A binder to this bacterial ATP-binding protein had to meet a helical surface on which acidic side chains lay close beside hydrophobic ones. Covering nonpolar groups is generally favorable, but taking water away from a carboxylate is costly unless a polar partner replaces it. Single and double mutants of a nanobody were compared against this mixed surface, each built on the best design so far, the current lead. All structures and effects on binding described here were predicted by computer, and none was measured.

Target sequence: MHILKIKSEITNISQVESLIDNVCADLNISEDLYGNILIAVTEAANNAIVHGNAQNADKGVEFIVDRLNNELVFSVTDEGNGFDYDQLPDPTAPENIEKPDGRGIFLMKNLSDKIEFLENGSKVNITFALHE

Starting nanobody sequence: QVQLVESGGALVQPGGSLRLSCAASGRSFSSLYRRWYRQAPGKEREWVAYINFLYDFTLYEDSVKGRFTISRDDARNTVYLQMNSLKPEDTAVYYCAAYVLEGGKVKTYWGQGTQVTVSS

Predicted starting complex, target first:
Amino acid sequence: MHILKIKSEITNISQVESLIDNVCADLNISEDLYGNILIAVTEAANNAIVHGNAQNADKGVEFIVDRLNNELVFSVTDEGNGFDYDQLPDPTAPENIEKPDGRGIFLMKNLSDKIEFLENGSKVNITFALHE
Amino acid sequence: QVQLVESGGALVQPGGSLRLSCAASGRSFSSLYRRWYRQAPGKEREWVAYINFLYDFTLYEDSVKGRFTISRDDARNTVYLQMNSLKPEDTAVYYCAAYVLEGGKVKTYWGQGTQVTVSS
């Protein structure tokens, strides 16, 4: 289990990039799964900073990475008021894929094996199946 | 199919500068991400710099912040890494990776690498 807390500044996503590389190296993740994790979790970090915390440096984003058997779960929690992801436009529609909000949700959903939005959208769990 | 070719690696003295290029063919660069990695002999490959084509921001590993700059030239399908104030610990093979959305999944493409050597 790994825990990382960052302030809500875009440049601090570099710490998330390093966390992902370390976790994937420790678990010998395949190159294709690594790419899916990198992009999905980076999008979750960007959403938490920009949309969750509105880039308020006094608010943090917490990353918890845990492995349960053959699953790897990234939990991303912001300190915002939450967001109702059920009311967003269909992220798979072509016109919504070109918008920043629609692309981020589309990537997280399509690159992971399971995604859960919790605490009114201020927490997301992103699950990747490990093929062992 | 994306092919990546890195160039610009050389032998330079400490404090010198180099500009690496990562030229791609086959696919548009308007897709997702480009990353520079490096690998020194006997060490694990590590990321160096990252450009996000979706939101147009850049990130740098802490050891290169302020010294390295990643940029793009869409007309030439090329990403650059400007390396200033080079140090002996920057000696490595530098690799470019492209992350492309194919069939709803990310496919990663790697170049063959370019050698950078910093020594007096």
């Amino acid at each position: 289990m790994h825990i990382l807390k960052i302030k809500s500044e875009i440049t601090n996503i570099s710490q998330v990039e390093s966390l992902i590389d370390n976790v994937c190296a420790d678990l010998n993740i395949s190159e294709d799964l690594y790419g899916n994790i990198l992009i999905a979790v980076t999008e979750a970090a960007n959403n938490a900073i920009v949309h969750g915390n509105a880039q308020n440096a006094d608010k943090g984003v917490e990353f918890i990475v845990d492995r349960l058997n053959n699953e790897l779960v990234f939990s991303v929690t912001d300190e915002g008021n939450g967001f109702d992801y059920d009311q967003l436009p269909d992220p798979t529609a072509p016109e919504n894929i070109e918008k920043p909000d629609g692309r981020g949700i589309f990537l997280m959903k399509n690159l992971s094996d399971k995604i859960e939005f919790l605490e009114n959208g201020s927490k997301v769990n992103i699950t990747f199946a490990l093929h062992e | 199919q994306v092919q990546l070719v890195e160039s610009g690696g050389a032998l330079v003295q400490p404090g010198g500068s180099l500009r690496l290029s990562c030229a791609a063919s086959g696919r548009s660069f308007s897709s997702l991400y480009r990353r520079w990695y490096r690998q020194a002999p006997g060490k694990e490959r590590e990321w160096v710099a990252y450009i996000n084509f979706l939101y147009d921001f850049t990130l740098y590993e802490d050891s290169v912040k302020g010294r390295f700059t990643i940029s793009r030239d869409d007309a030439r399908n090329t990403v650059y890494l400007q390396m200033n104030s080079l140090k002996p610990e920057d000696t490595a093979v530098y690799y470019c990776a492209a992350y492309v959305l194919e069939g709803g999944k990310v496919k990663t493409y790697w170049g063959q690498g370019t050698q950078v050597t910093v020594s007096s």

Residues were numbered sequentially along each chain, without an antibody scheme. At the outset, the nanobody's CDR1 reached target E17, D21 and I39, its CDR2 stretched from target I10 to R103, and its CDR3 lay over target G35 and L111.

The first mutant combined Y50→T in CDR2 with T108→I in CDR3 and was a better predicted binder. Y50 had only grazed target E17 and T42, whereas T50 lay against E17 and hydrogen-bonded to it. T108 had made marginal contact around target E31, and the larger I108 settled against E31 and Y34. Nearby, binder Y33 gained contact with target T42 but lost its hydrogen bond to E43, and binder W47 drew away from target E17 and S18. Both new side chains appeared to fit more closely, although neither could be credited alone. The double mutant became the current lead.

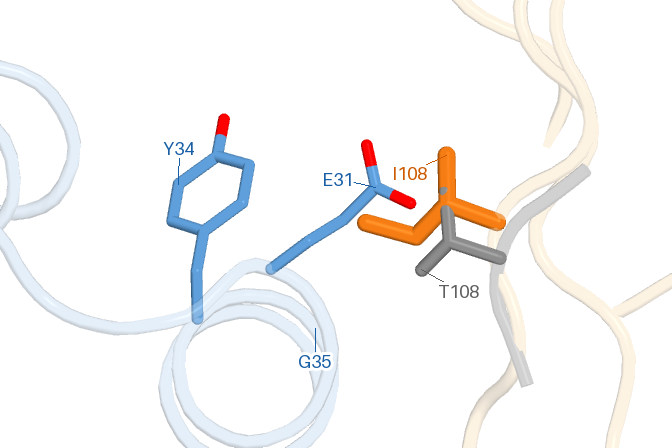
The T108→I change, with the old side chain in gray, the new one in orange, and target E31, Y34 and G35 in blue. Each close-up shows one of several predicted models, with close polar atoms joined by dashes; a bond that most other predictions lack is treated as absent in the text.

With I108→R, computed binding went down. Arginine formed a salt bridge with target E31 and still touched Y34, but other contacts suffered: binder R35 no longer rested on target L38, nor binder T50 on target E17, and framework Y37 lost its hydrogen bond to target Y34. The new ion pair apparently did not repay that disturbance, and isoleucine was kept.

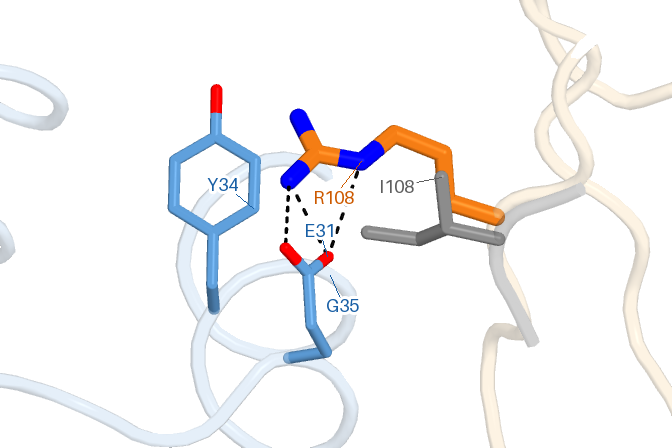
The I108→R change beside target E31, Y34 and G35.

The CDR2 mutant Y55→I ranked far worse. Tyrosine had hydrogen-bonded to target E43 while lying against E43, N46 and P100. No reliable bound arrangement emerged for the mutant, so its contacts could not be examined. A short, branched hydrocarbon probably lacked both the reach and the polar tip needed beside this carboxylate.

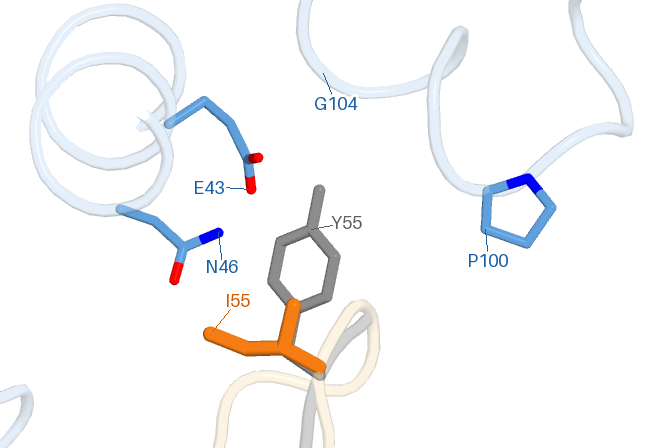
The Y55→I change with target E43, N46, P100 and G104.

At the same position, Y55→R ranked better. Arginine replaced the hydrogen bond to target E43 with a salt bridge and preserved the contact with N46, while binder Y99 gained contact with target Y34. Like tyrosine, and unlike isoleucine, arginine carries a hydrogen-bond donor far from the backbone, and its positive charge plausibly suited E43 better still. R55 joined T50 and I108 in the current lead.

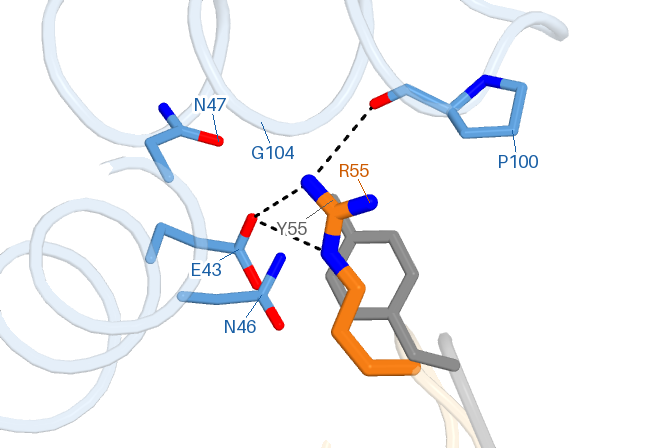
The Y55→R change with target E43, N46, N47, P100 and G104.

The neighboring change L54→I left computed binding about the same. Leucine had touched target R103 and L107; its isomer kept L107 and exchanged R103 for E43. Binder R55 also picked up a hydrogen bond to target N47 and contact with P100. These rearrangements brought no net advantage, so leucine stayed.

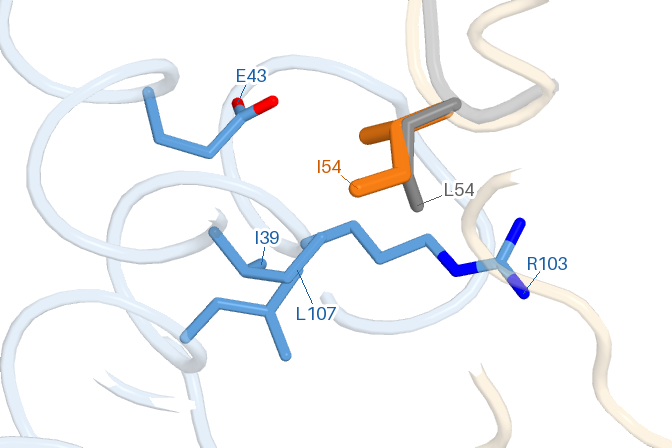
The L54→I change among target I39, E43, R103 and L107.

In CDR1, R35→N gave a poorer predicted binder. Arginine had formed salt bridges with target E17 and D21, hydrogen-bonded to Y34 and leaned on L38. Asparagine, shorter and neutral, scarcely reached E17 and L38. Framework Y37 and W47 made new contacts with target Y34 and E17, respectively, but these seemingly could not replace a positive charge beside the acidic pair.

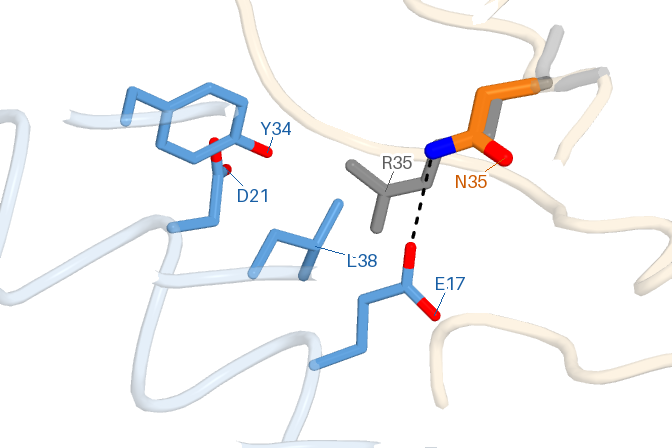
The R35→N change with target E17, D21, Y34 and L38.

Y99→T and K105→I, made together in CDR3, sent computed binding sharply down. Y99 had covered target Y34, G35 and L38 and hydrogen-bonded to Y34, whereas K105 had only brushed N36 and L111. The mutant could not be placed on the target with confidence. Loss of the ring was the likelier cause, given its more extensive contacts, but the paired changes left that unproven.

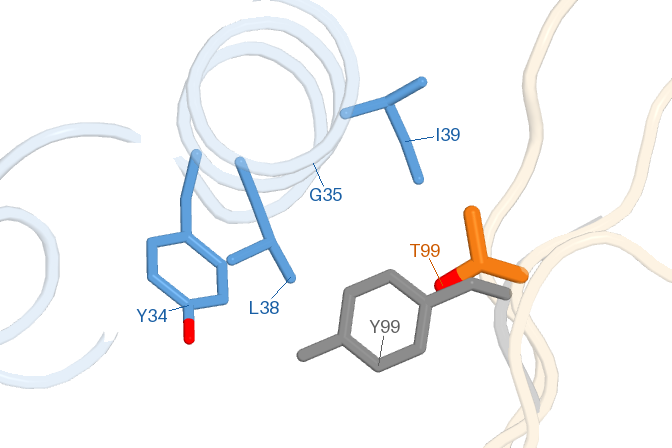
The Y99→T change with target Y34, G35, L38 and I39.

The CDR3 mutant V106→Y was a far poorer predicted binder. Valine had nestled among target G35, N36, I39 and L111, with its backbone hydrogen-bonded to N36. Tyrosine yielded no dependable model of the complex. Where a loop runs this close to the target, there may simply be no room for a bulky ring.

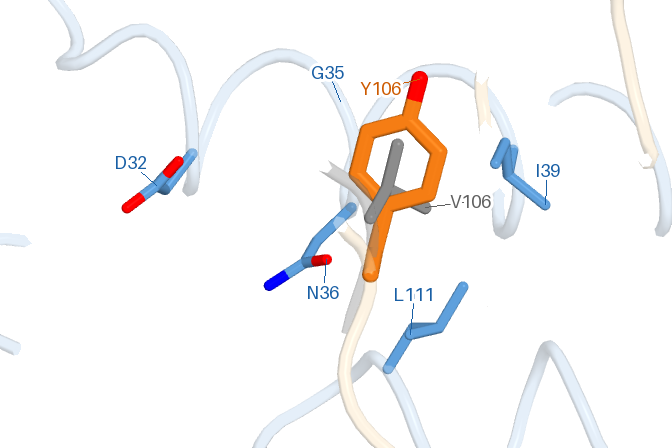
The V106→Y change among target D32, G35, N36, I39 and L111.

Combining R35→V with V106→S produced a mutant that ranked far worse. V35 made no lasting contact with the target, forfeiting the salt bridges to E17 and D21. S106 hydrogen-bonded to both the side chain and the backbone of target N36 but gave up valine's nonpolar contacts, including those with I39 and L111. Binder L32 also lost target I39, and a new salt bridge from framework R45 to target E31 did not rescue the design. Lost charge pairing and lost hydrophobic burial may both have contributed, in unknown proportions.

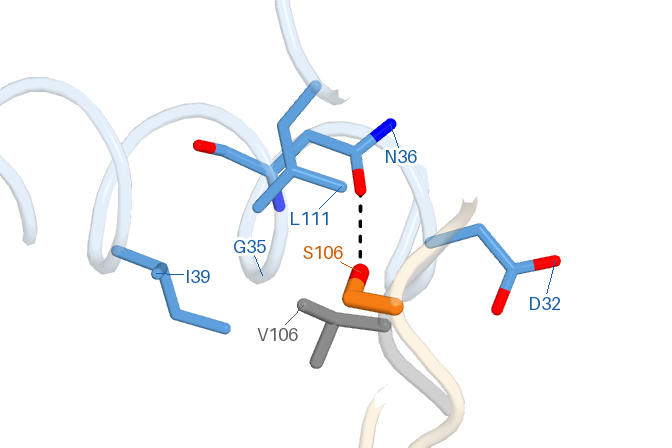
The V106→S change among target D32, G35, N36, I39 and L111.

After F57→Y in CDR2, the ranking hardly moved. Either ring lay against target I10 and I13, and the added hydroxyl found no hydrogen-bond partner on the target. Binder Y33 lost its packing against target T42 at no evident cost. The shared ring seemed to do the work, and the current lead retained phenylalanine.

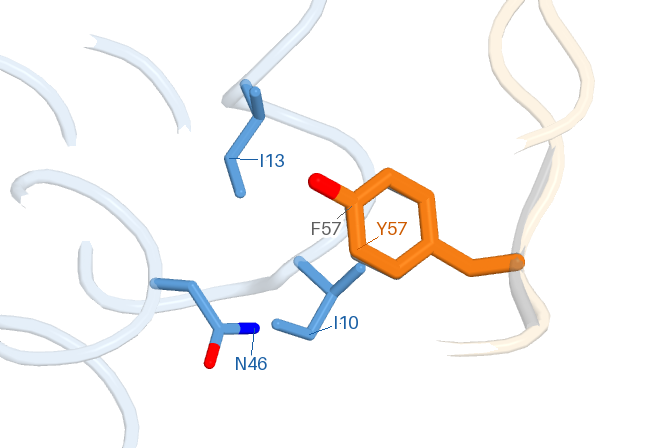
The F57→Y change beside target I10, I13 and N46.

The CDR1 change L32→D lowered computed binding. Leucine had rested on target I39, whereas aspartate held no persistent contact, and the packing of binder Y99 shifted from target Y34 to I39. A carboxylate is expensive to bury against a hydrocarbon, which probably explained why it failed to take over leucine's role.

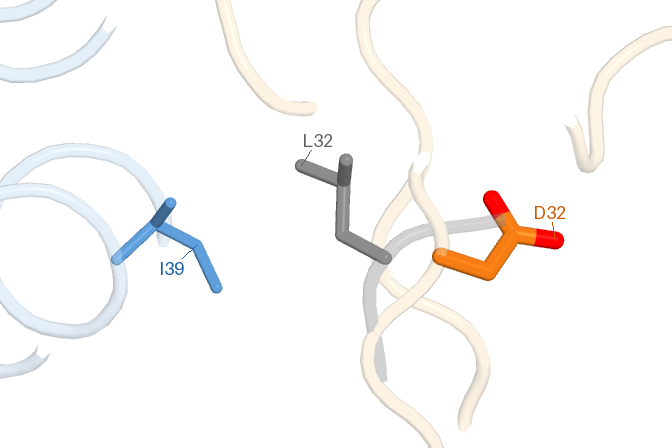
The L32→D change beside target I39.

The single mutant Y99→V ranked far worse. Valine touched target I39 but abandoned the surface formed by Y34, G35 and L38. The effect spread along CDR3: V106 lost its packing and backbone hydrogen bond with target N36, and I108 parted from target E31. Glycine leaves a shallow hollow on a helix, and a broad ring over G35 may have both filled that hollow and braced the loop.

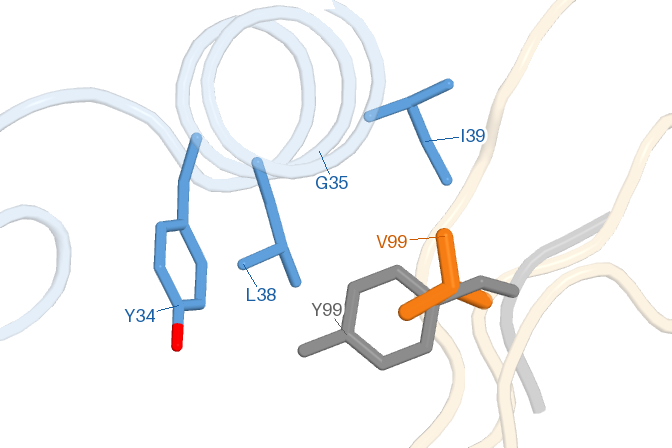
The Y99→V change with target Y34, G35, L38 and I39.

With L59→N in CDR2, computed binding fell steeply. Leucine had spread across target T11, I13, S14 and E17, but asparagine merely skimmed this stretch, and a new hydrogen bond from binder R55 to target N47 did not compensate. Since the two side chains have similar branching, the result suggested that this patch needed leucine's nonpolar bulk, despite its several polar residues.

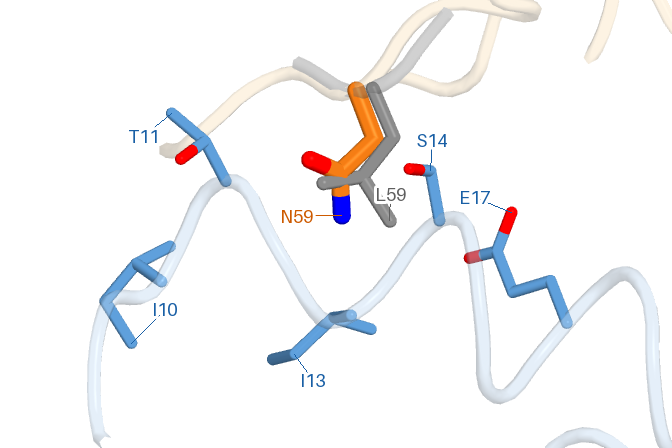
The L59→N change with target I10, T11, I13, S14 and E17.

The CDR3 mutant K107→R was about as good a predicted binder as the current lead. Neither side chain engaged the target consistently, although binder L54 gained contact with target E43. Exchanging one positive residue for another outside the contact surface would be expected to matter little, and the change was not retained.

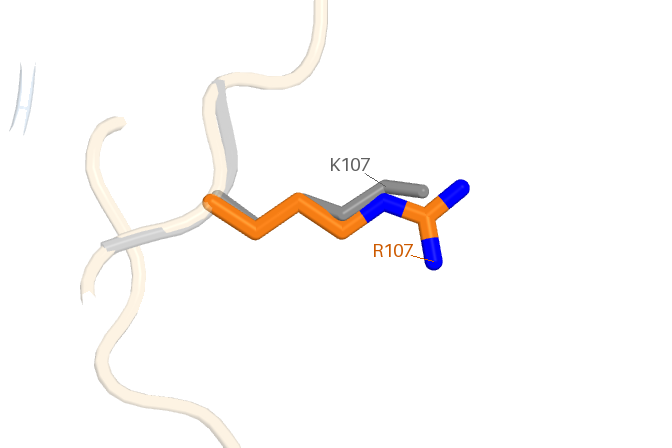
The K107→R change, with no target residue near enough to be drawn.

With Y99→F, computed binding went up. Phenylalanine preserved the contacts with target Y34, G35 and L38 while giving up the hydrogen bond to Y34, and binder L54 gained contact with target E43. Set beside the valine result, this pointed to the ring as the useful part of tyrosine. The hydroxyl may have cost more to remove from water than its hydrogen bond returned. F99 was carried into the current lead.

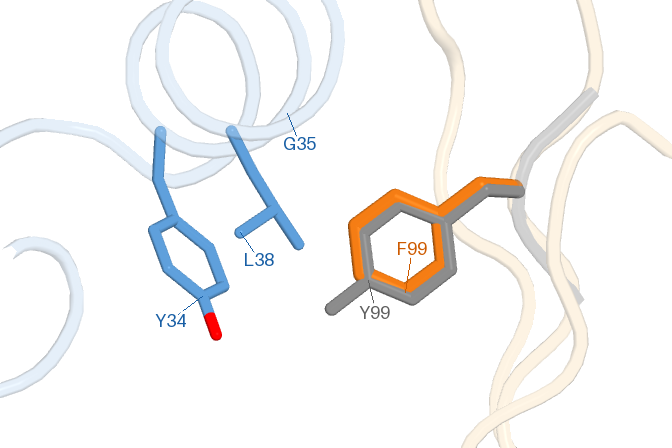
The Y99→F change with target Y34, G35 and L38.

The CDR2 double mutant F53→Y and L54→I ranked about level with this lead. Position 53 had no regular contact with the target with either ring, and I54 kept target E43 and L107 while losing R103. Binder R55 added a hydrogen bond to target N47 and a salt bridge to D101, and binder L32 reached target L107. The contacts did not explain why these additions brought no gain. Neither change was adopted.

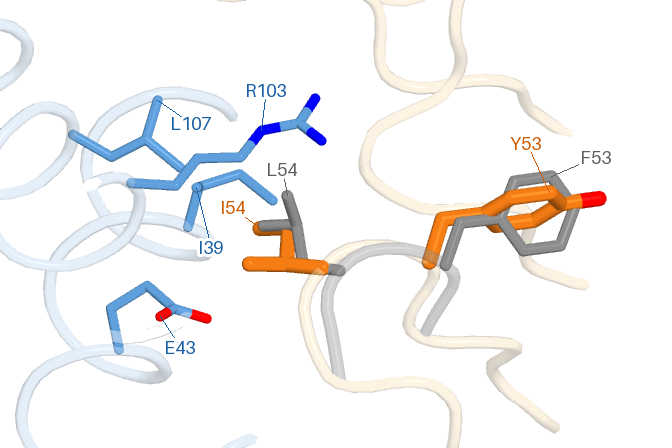
The L54→I and F53→Y changes with target I39, E43, R103 and L107.

In CDR3, L101→F made no appreciable difference to computed binding. Leucine had contacted target L107, and phenylalanine touched both L107 and L111. This hydrophobic patch apparently accepted the larger residue without rewarding it, so leucine remained.

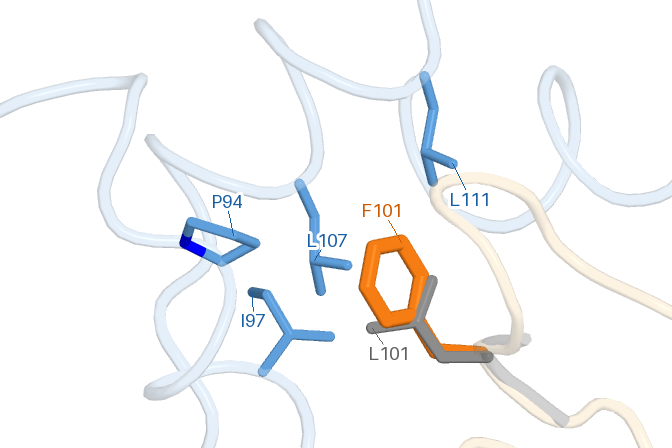
The L101→F change with target P94, I97, L107 and L111.

The best design overall carried Y50→T, Y55→R, Y99→F and T108→I. It was a far better predicted binder than the starting nanobody, and its interface was modelled with confidence.

Its sequence was: QVQLVESGGALVQPGGSLRLSCAASGRSFSSLYRRWYRQAPGKEREWVATINFLRDFTLYEDSVKGRFTISRDDARNTVYLQMNSLKPEDTAVYYCAAFVLEGGKVKIYWGQGTQVTVSS

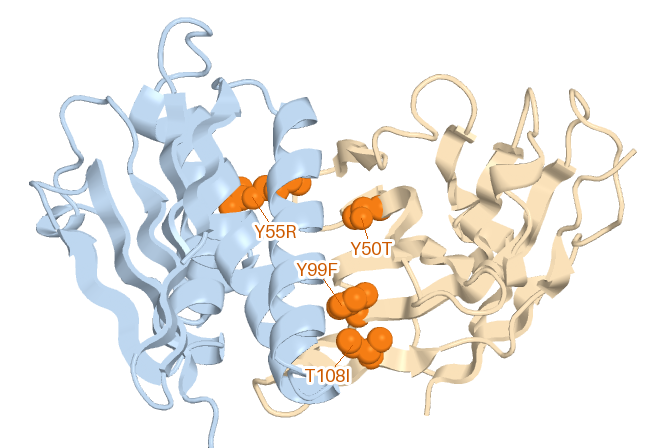
The whole final complex, with the target in pale blue, the nanobody in pale orange, and the side chains changed by Y50→T, Y55→R, Y99→F and T108→I as orange spheres.

Taken together, the predictions favored long, positive side chains at particular acidic sites: binder R35 against target E17 and D21, and binder R55 against target E43. Around these they favored nonpolar residues of suitable shape. These were an aromatic ring at binder position 99, preferably phenylalanine, over target Y34, G35 and L38; a compact valine at 106 beside target N36 and I39; leucine at 59 along target T11 to E17; and leucine at 32 on target I39. Binder T50 and I108 were favored as a pair, while conservative changes at 53, 54, 57, 101 and 107 were tolerated without benefit.

The predictions argued against shortening the side chains at binder positions 35 and 55, removing the ring at 99, crowding 106, placing short polar groups at 32 or 59, and putting arginine at 108. An added salt bridge or hydrogen bond was no guarantee of improvement, and the favored designs paired the target's charges while keeping the surrounding nonpolar surfaces closely fitted.